The target is a secretion system C-terminal sorting domain-containing protein from Phaeodactylibacter. The site is a patch of strands and an adjoining hydrophobic loop, approached here by a 66-residue helical minibinder. All structures and outcomes below are model-based predictions, untested by experiment.

Target sequence: MKHTLPLLFLLLATFSLSASTGLENNIEPFPPYTVASTPADLKVYPNPAVDYISLTEAQGVTEITVFNLVGRAMKRFQLDYAKQQFYVGDLPKGMYLVQIKGSNDNVLTTQRLHKQ

Starting binder: EFMPVEQVFRIIVEILEENPDNMQEIMEQYMKDLRELPDEDGEEGREIKEAAREIIAKFYYHYFLQ

Predicted starting complex, target first:
């Protein structure tokens, strides 16, 4: 893997040498908010849904899980390049919670879905 | 498998607070749909009823007691 991942810092080169630094105080990153990509752009549609749902913006999304209202997972979808629609027609009518995850299992948003 | 009740509660609170103009409507629909969840027999049915009751209690404490 690349430990110098892209997020690197510069290595801070600040190597300041002997550095000691306190780079430390920065090493603790605030995790880059995966939610920083505005949740308002990511929505599940149509709502109400009948047989299929889609996302308005799927970039960065790796997984969708549909939970019922007490938290039981009813369906789970892994996103790949090929799919833009996700079948929910076998779910009973009612309200569901759709959890949308990005990389590293980060939950980007969870939205209410009404299934007809 | 179940998401923890605390997590369900926090998700619903977040949805309500992101939609303040429709909060009452969303809550009413949520409570209606909780009552309409399929009734299952046995232990799983009891777990579902317990989870629903715990979620309702968390809403009461959050909005009316603190």
């Amino acid at each position: 893997m690349k430990h110098t991942l892209p997020l690197l810092f510069l290595l801070l080169a600040t190597f300041s040498l002997s550095a000691s630094t306190g780079l430390e105080n920065n090493i603790e990153p605030f995790p880059p908010y995966t939610v920083a990509s505005t949740p308002a752009d990511l929505k599940v549609y149509p709502n109400p849904a009948v047989d299929y749902i889609s996302l308005t913006e799927a970039q960065g999304v790796t997984e969708i899980t549909v939970f019922n209202l007490v938290g039981r997972a009813m369906k789970r979808f892994q996103l790949d390049y090929a799919k833009q629609q996700f079948y929910v027609g076998d779910l009973p009518k009612g309200m569901y919670l759709v959890q949308i995850k990005g990389s590293n299992d980060n939950v980007l948003t969870t939205q209410r879905l009404h299934k007809q | 498998e179940f998401m923890p009740v605390e997590q369900v509660f926090r998700i619903i609170v977040e949805i309500l607070e992101e939609n303040p103009d429709n909060m009452q409507e969303i809550m009413e629909q949520y409570m209606k749909d909780l009552r309409e969840l399929p009734d299952e027999d046995g232990e799983e049915g009891r777990e579902i009823k317990e989870a629903a009751r715990e979620i309702i209690a968390k809403f009461y404490y959050h909005y009316f007691l603190q």

Residues numbered 67 and above belong to the target, and lower numbers to the binder unless stated otherwise. At the start, E1 and M3 pair their backbones with A73 and G71. Helix 1 lies against L97, T110 and R112, while helices 2 and 3 gather around L69 and V70 in the target loop.

The first candidate combines V8A in helix 1 with E44T in helix 3. V8 grazes L69, V70, G71 and L97, and E44 forms a salt bridge with R72. Carrying both replacements, the binder is predicted to bind far more strongly, and it becomes the reference, the design on which subsequent candidates are built and judged. The salt bridge disappears and the pose shifts, bringing I12 and Q29 onto L69 as D33 and L34 give up their packing there. The smaller alanine may let the helices settle differently around the loop, although its effect is not isolated.

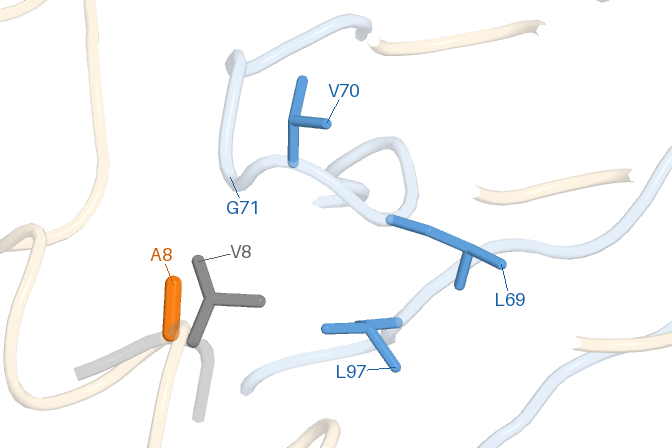
V8A beside target L69, V70, G71 and L97, with the old side chain gray, the new one orange and target residues blue. Only one of the repeated predictions is pictured each time, with dashes for its possible hydrogen bonds; the description keeps to bonds found in a majority of the models.

Next come L37K and P38W, in the loop after helix 2, with I48W in helix 3. L37 and I48 rest against V70, and P38 brushes R72. The predicted binding verdict is much worse. K37 and W48 still reach V70 in a shifted pose, W38 finds no lasting partner, and a new E40 salt bridge to R72 does not compensate. Charge and bulk probably suit the space around this valine poorly.

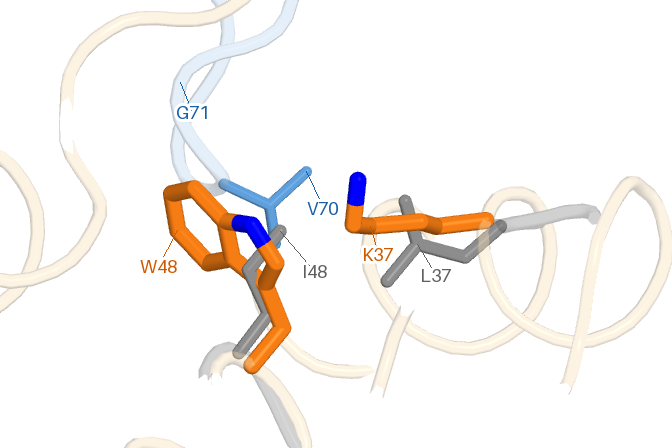
I48W and L37K near target V70 and G71, with the old binder overlaid on the new pose.

L34T and L37F replace two leucines that lie against V70, the first in helix 2. The computed binding call is a large loss. T34 only skims V70, and F37 leaves it for a glancing contact with R72. The likely cost is weaker hydrophobic cover for the valine.

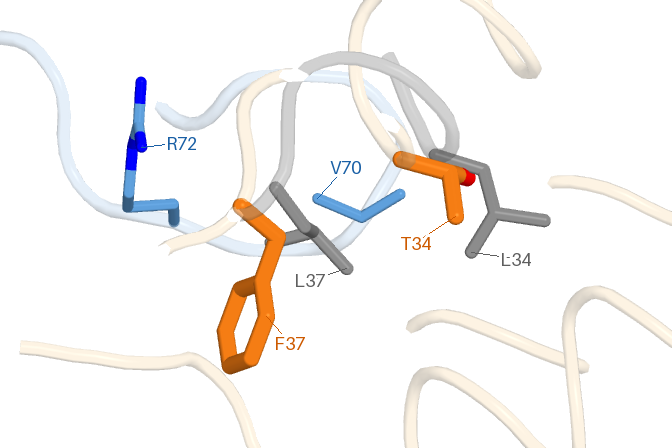
L34T and L37F with target V70 and R72.

Another candidate pairs L37F with I12R in helix 1, changing side chains that meet V70 and L69, respectively. Predicted affinity for the target worsens sharply. The binder cannot be placed reliably, so there are no new contacts to read. Burying an arginine beside L69 would plausibly be costly.

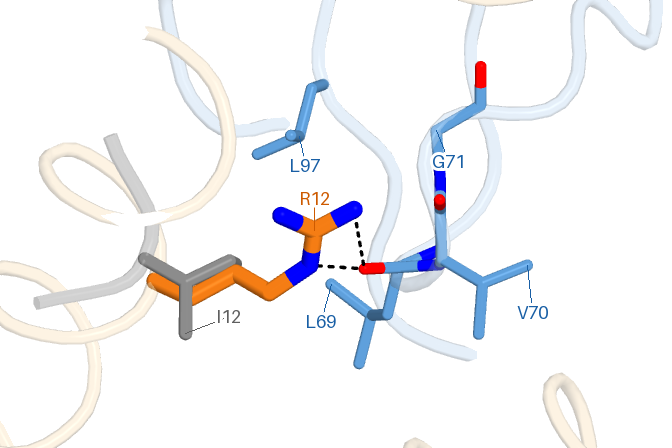
I12R with target L69, V70, G71 and L97.

E1I, M3I and L34W come together. E1 and M3 supply the backbone pairing, M3 also leans on F67, and L34 covers V70. This variant loses a great deal of predicted affinity. I3 reaches F67 and L97, but the pairing is gone and W34 hardly meets V70. The binder shifts, bringing its Y60 and Y63 against target A13 and F9. Hydrophobic contact elsewhere seems a poor substitute for holding the loop.

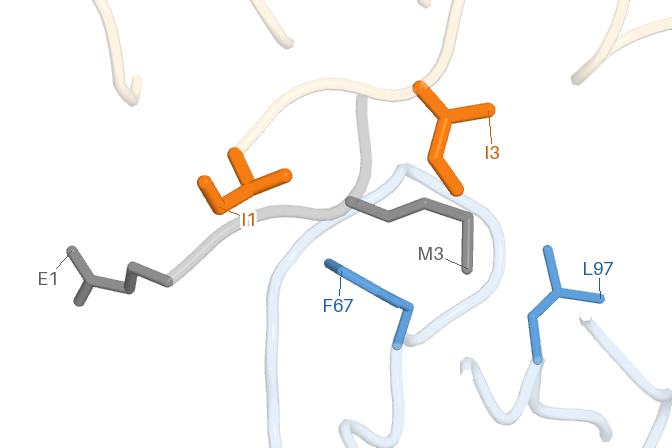
M3I and E1I near target F67 and L97, with the old binder overlaid on the new pose.

F2L changes the residue lying along R72, and E25F a helix 2 residue against M95. In their presence, modelled binding appears greatly diminished. Both new side chains keep those partners, but the pose moves, taking Q29 off L69 and G94, and L37 off V70. The damage may therefore be indirect.

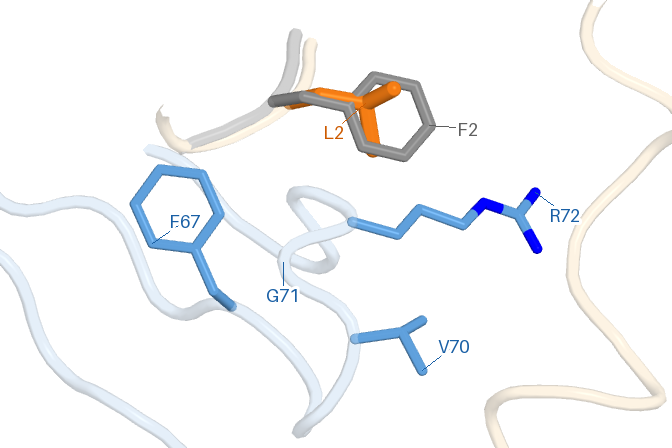
F2L near target F67, V70, G71 and R72, with the old binder overlaid on the new pose.

Now consider I11L with Y30M. I11 in helix 1 sits on L97 and T110, while Y30 in helix 2 spans L69 and V70. With this pair, the predicted interaction is far weaker than that of the reference. L11 retains only T110 and M30 only L69. L34 and I48 also leave V70, though A52 and I55 move in. The tyrosine may help organize the packing around the loop.

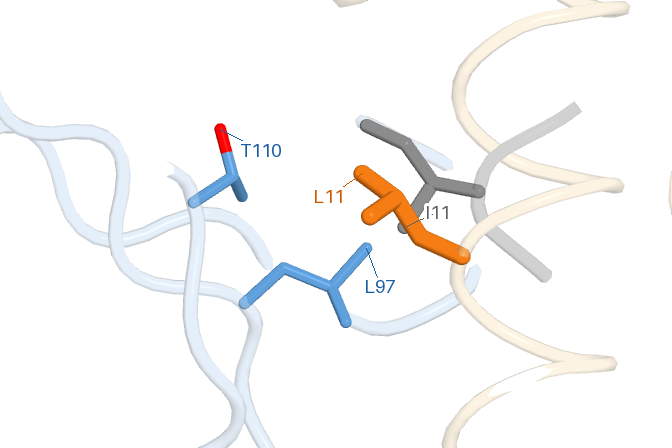
I11L with target L97 and T110.

Y30M is next paired with E1F, at the residue whose backbone bonds to A73. The verdict on modelled binding is again much worse. F1 preserves that bond and adds contacts with F67, A73 and R76. In the shifted pose, however, M30, L34 and I48 lose V70, and I12 loses L69. Extra packing at the tip apparently cannot repay losses at the centre.

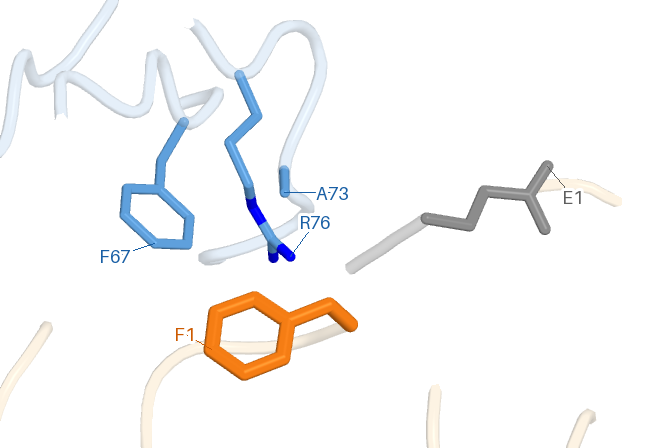
E1F near target F67, A73 and R76, with the old binder overlaid on the new pose.

Y30W enlarges the ring over L69 and V70, while D33V replaces an aspartate that touches N68 and V70 and hydrogen-bonds to the L69 backbone. The predicted call is a heavy loss of binding. No dependable pose emerges. Valine cannot make that side-chain bond and tryptophan may crowd the loop, but these are inferences from chemistry alone.

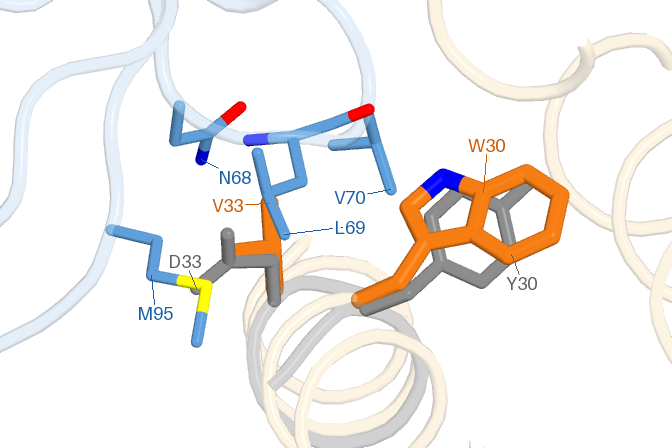
D33V and Y30W laid onto the earlier pose, beside target N68, L69, V70 and M95.

Y30F removes the hydroxyl from that same ring, and L34V shortens a neighbour that contacts V70. Computed affinity falls steeply. F30 still meets L69 and V70, and V34 still meets V70, so the contacts do not explain the result.

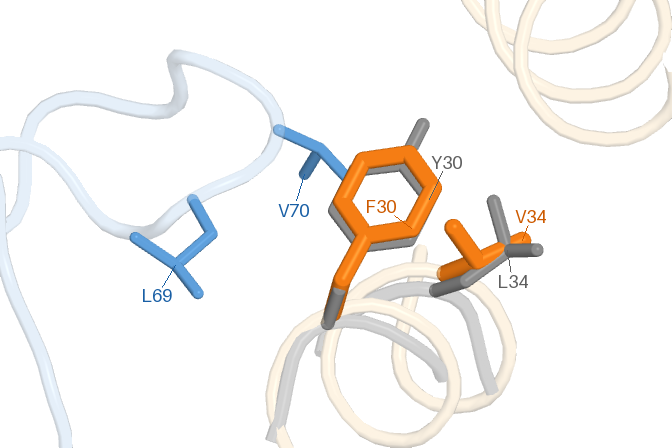
Y30F and L34V near target L69 and V70, with the old binder overlaid on the new pose.

E25F, Q29F and D33F line helix 2 with phenylalanines. E25 touches M95, Q29 lies across L69, G94 and M95, and D33 bonds to the loop backbone. The variant is predicted to lose much of its affinity. Its placement on the target is uncertain, and this face may need smaller, polar side chains.

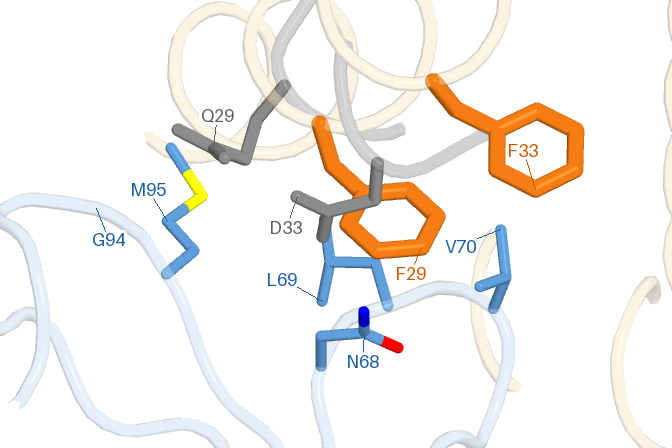
Q29F and D33F laid onto the earlier pose, beside target N68, L69, V70, G94 and M95.

F2W and M3L accompany Y30M in the next candidate. F2 lies on R72, M3 on F67 and G71, and Y30 on L69 and V70. With these replacements, predicted binding appears much reduced. W2 and L3 preserve the N-terminal contacts, yet positions 30, 34 and 48 again let go of V70. That pattern recurs in each Y30M candidate, casting suspicion on the methionine without isolating it.

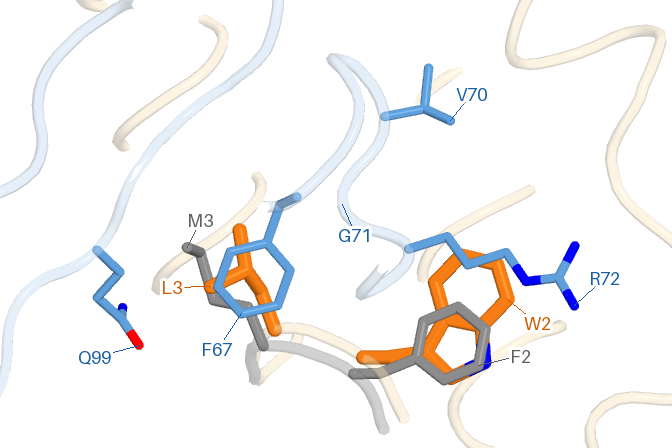
M3L and F2W near target F67, G71 and R72, with the old binder overlaid on the new pose.

I11F, N22R and E36D touch separate regions. I11 sits on L97 and T110, N22 in the loop after helix 1 has no regular partner, and E36 in helix 2 grazes R72. Carrying these, the binder forms a stronger predicted interaction than the reference and takes its place. F11 keeps L97 and T110, R22 hydrogen-bonds to H114, and the backbone of D36 bonds to R72. Fuller packing and new polar contacts at the rim could both contribute.

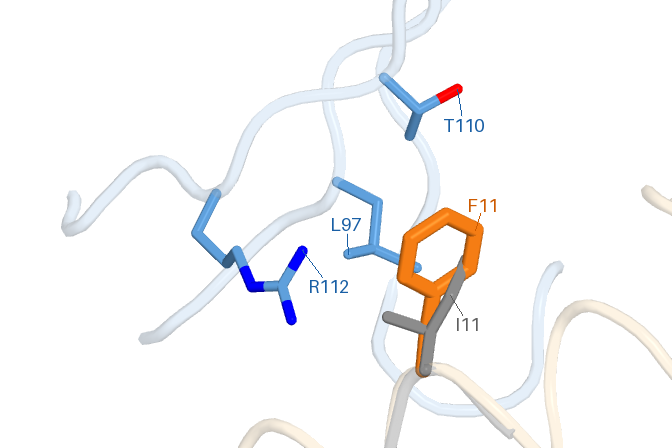
I11F near target L97, T110 and R112, with the old binder overlaid on the new pose.

On this new reference, I15S changes a helix 1 residue resting against R112, and L65P a C-terminal residue with no settled target contact. The computed verdict is far poorer binding. S15 only brushes M95 and R112, and F11 slides from T110 toward L69 and Y96 as the pose shifts. Isoleucine may help hold helix 1 in register.

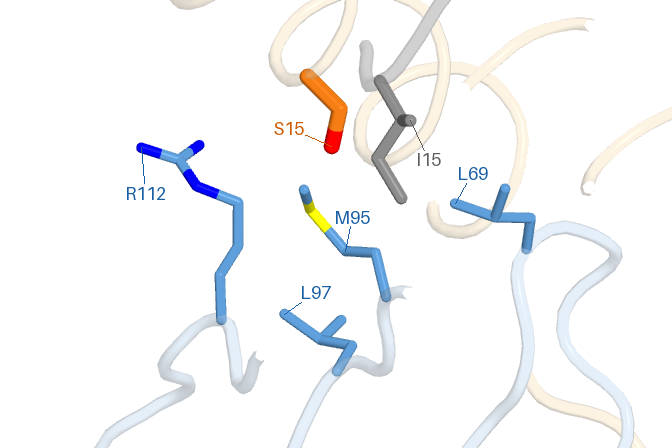
I15S with target L69, M95, L97 and R112.

Q24L, Q29E and D36E all fall in helix 2. Q24 has no stable partner, Q29 touches L69, G94 and M95 and bonds to the M95 backbone, and D36 bonds to R72. The modelled call is a large loss of binding. The hydrogen bonds survive, but the pose shifts and E29 loses L69. A carboxylate may be less welcome than a neutral amide beside that leucine.

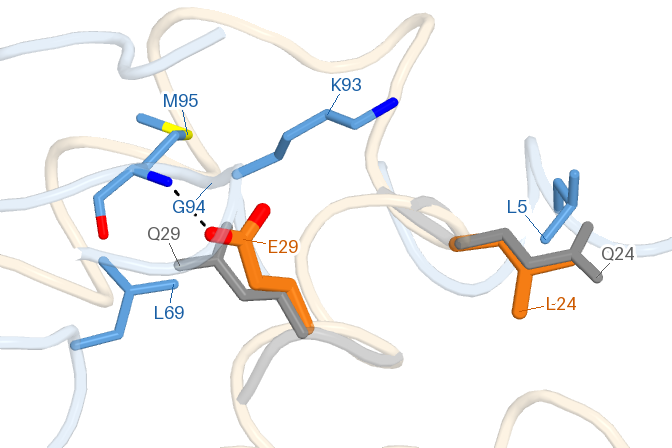
Q29E and Q24L near target L69, K93, G94 and M95, with the old binder overlaid on the new pose.

M3I, F11D and E17W follow. M3 contacts F67, G71 and L97, F11 covers L97 and T110, and E17 in helix 1 makes no persistent contact. Expected affinity drops a long way. In a shifted pose, I3 keeps its backbone bond but loses L97, D11 loses T110, and W17 stays unengaged. Placing a charge against hydrophobic L97 is one likely penalty.

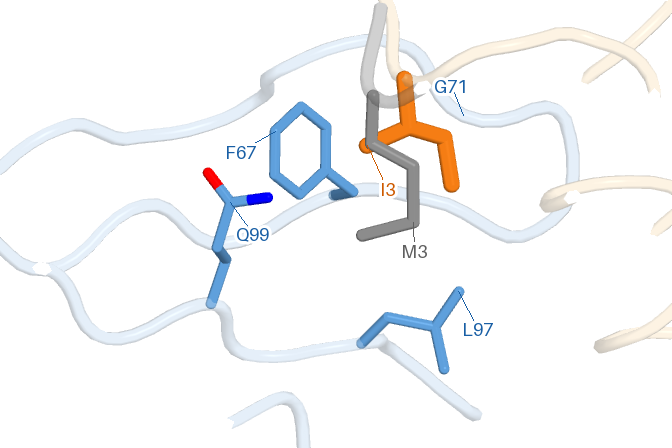
M3I with target F67, G71, L97 and Q99.

E17Y and K58Y change helix positions that do not steadily engage the target, while L37W replaces a leucine on V70. The resulting variant gives up much of its predicted affinity. W37 still meets V70 and neither tyrosine finds a partner, leaving no clear explanation in the contacts.

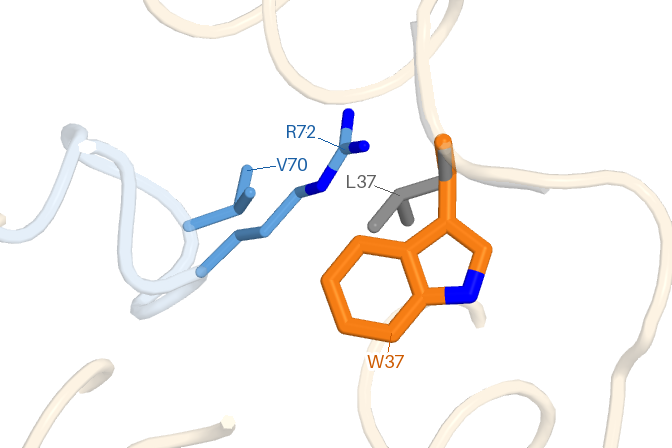
L37W with target V70 and R72.

F11Y, I12W and Q29S alter the ring on L97 and T110, the isoleucine on L69, and the glutamine bonded to the M95 backbone. In their presence, computed binding appears greatly weakened. The binder adopts a different pose, where Y11 bonds to Q99 and W12 bonds to the L69 backbone while spreading over M95, Y96, L97 and R112. S29 merely rests on M95. The bulky tryptophan may gain its contacts by displacing a better overall fit.

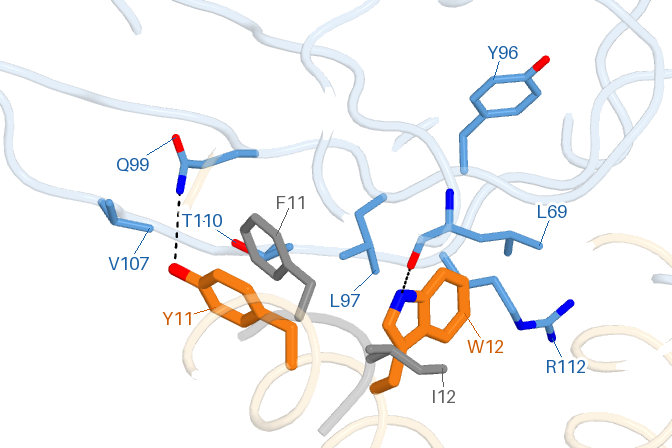
I12W and F11Y near target L69, Y96, L97, Q99, T110 and R112, with the old binder overlaid on the new pose.

The best design overall carries V8A, I11F, N22R, E36D and E44T. It is predicted to bind far better than the start, with a confidently modelled interface.

Final binder: EFMPVEQAFRFIVEILEENPDRMQEIMEQYMKDLRDLPDEDGETGREIKEAAREIIAKFYYHYFLQ

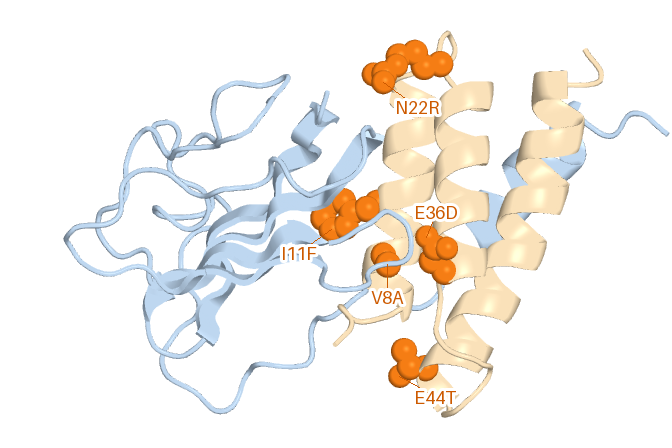
The final complex, with the target pale blue, the binder pale orange and side chains that differ from the start as orange spheres.

The predictions favor a binder that closely encloses target L69 and V70. That means tyrosine at 30, medium aliphatic side chains at 12, 34, 37 and 48, and probably a small residue at 8. Hydrogen bonds to the target backbone frame this core, from the main chain of E1 and M3 and from the polar residues Q29 and D33. On the strands, the favored arrangement puts methionine at 3 against F67 and L97, phenylalanine at 11 over L97 and T110, and isoleucine at 15 along R112. Charged residues suit the rim, where E1 meets R76, E14 and E18 meet R112, and R22 reaches H114, whereas the salt bridge from position 44 is dispensable.

Because the replacements come in groups, these individual preferences remain inferences. Taken together, the predictions argue against charge at 11, 12, 29 or 37, extra aromatic bulk around the target loop, shorter side chains at 15 or 34, and any new contact that comes at the expense of the hold on L69 and V70.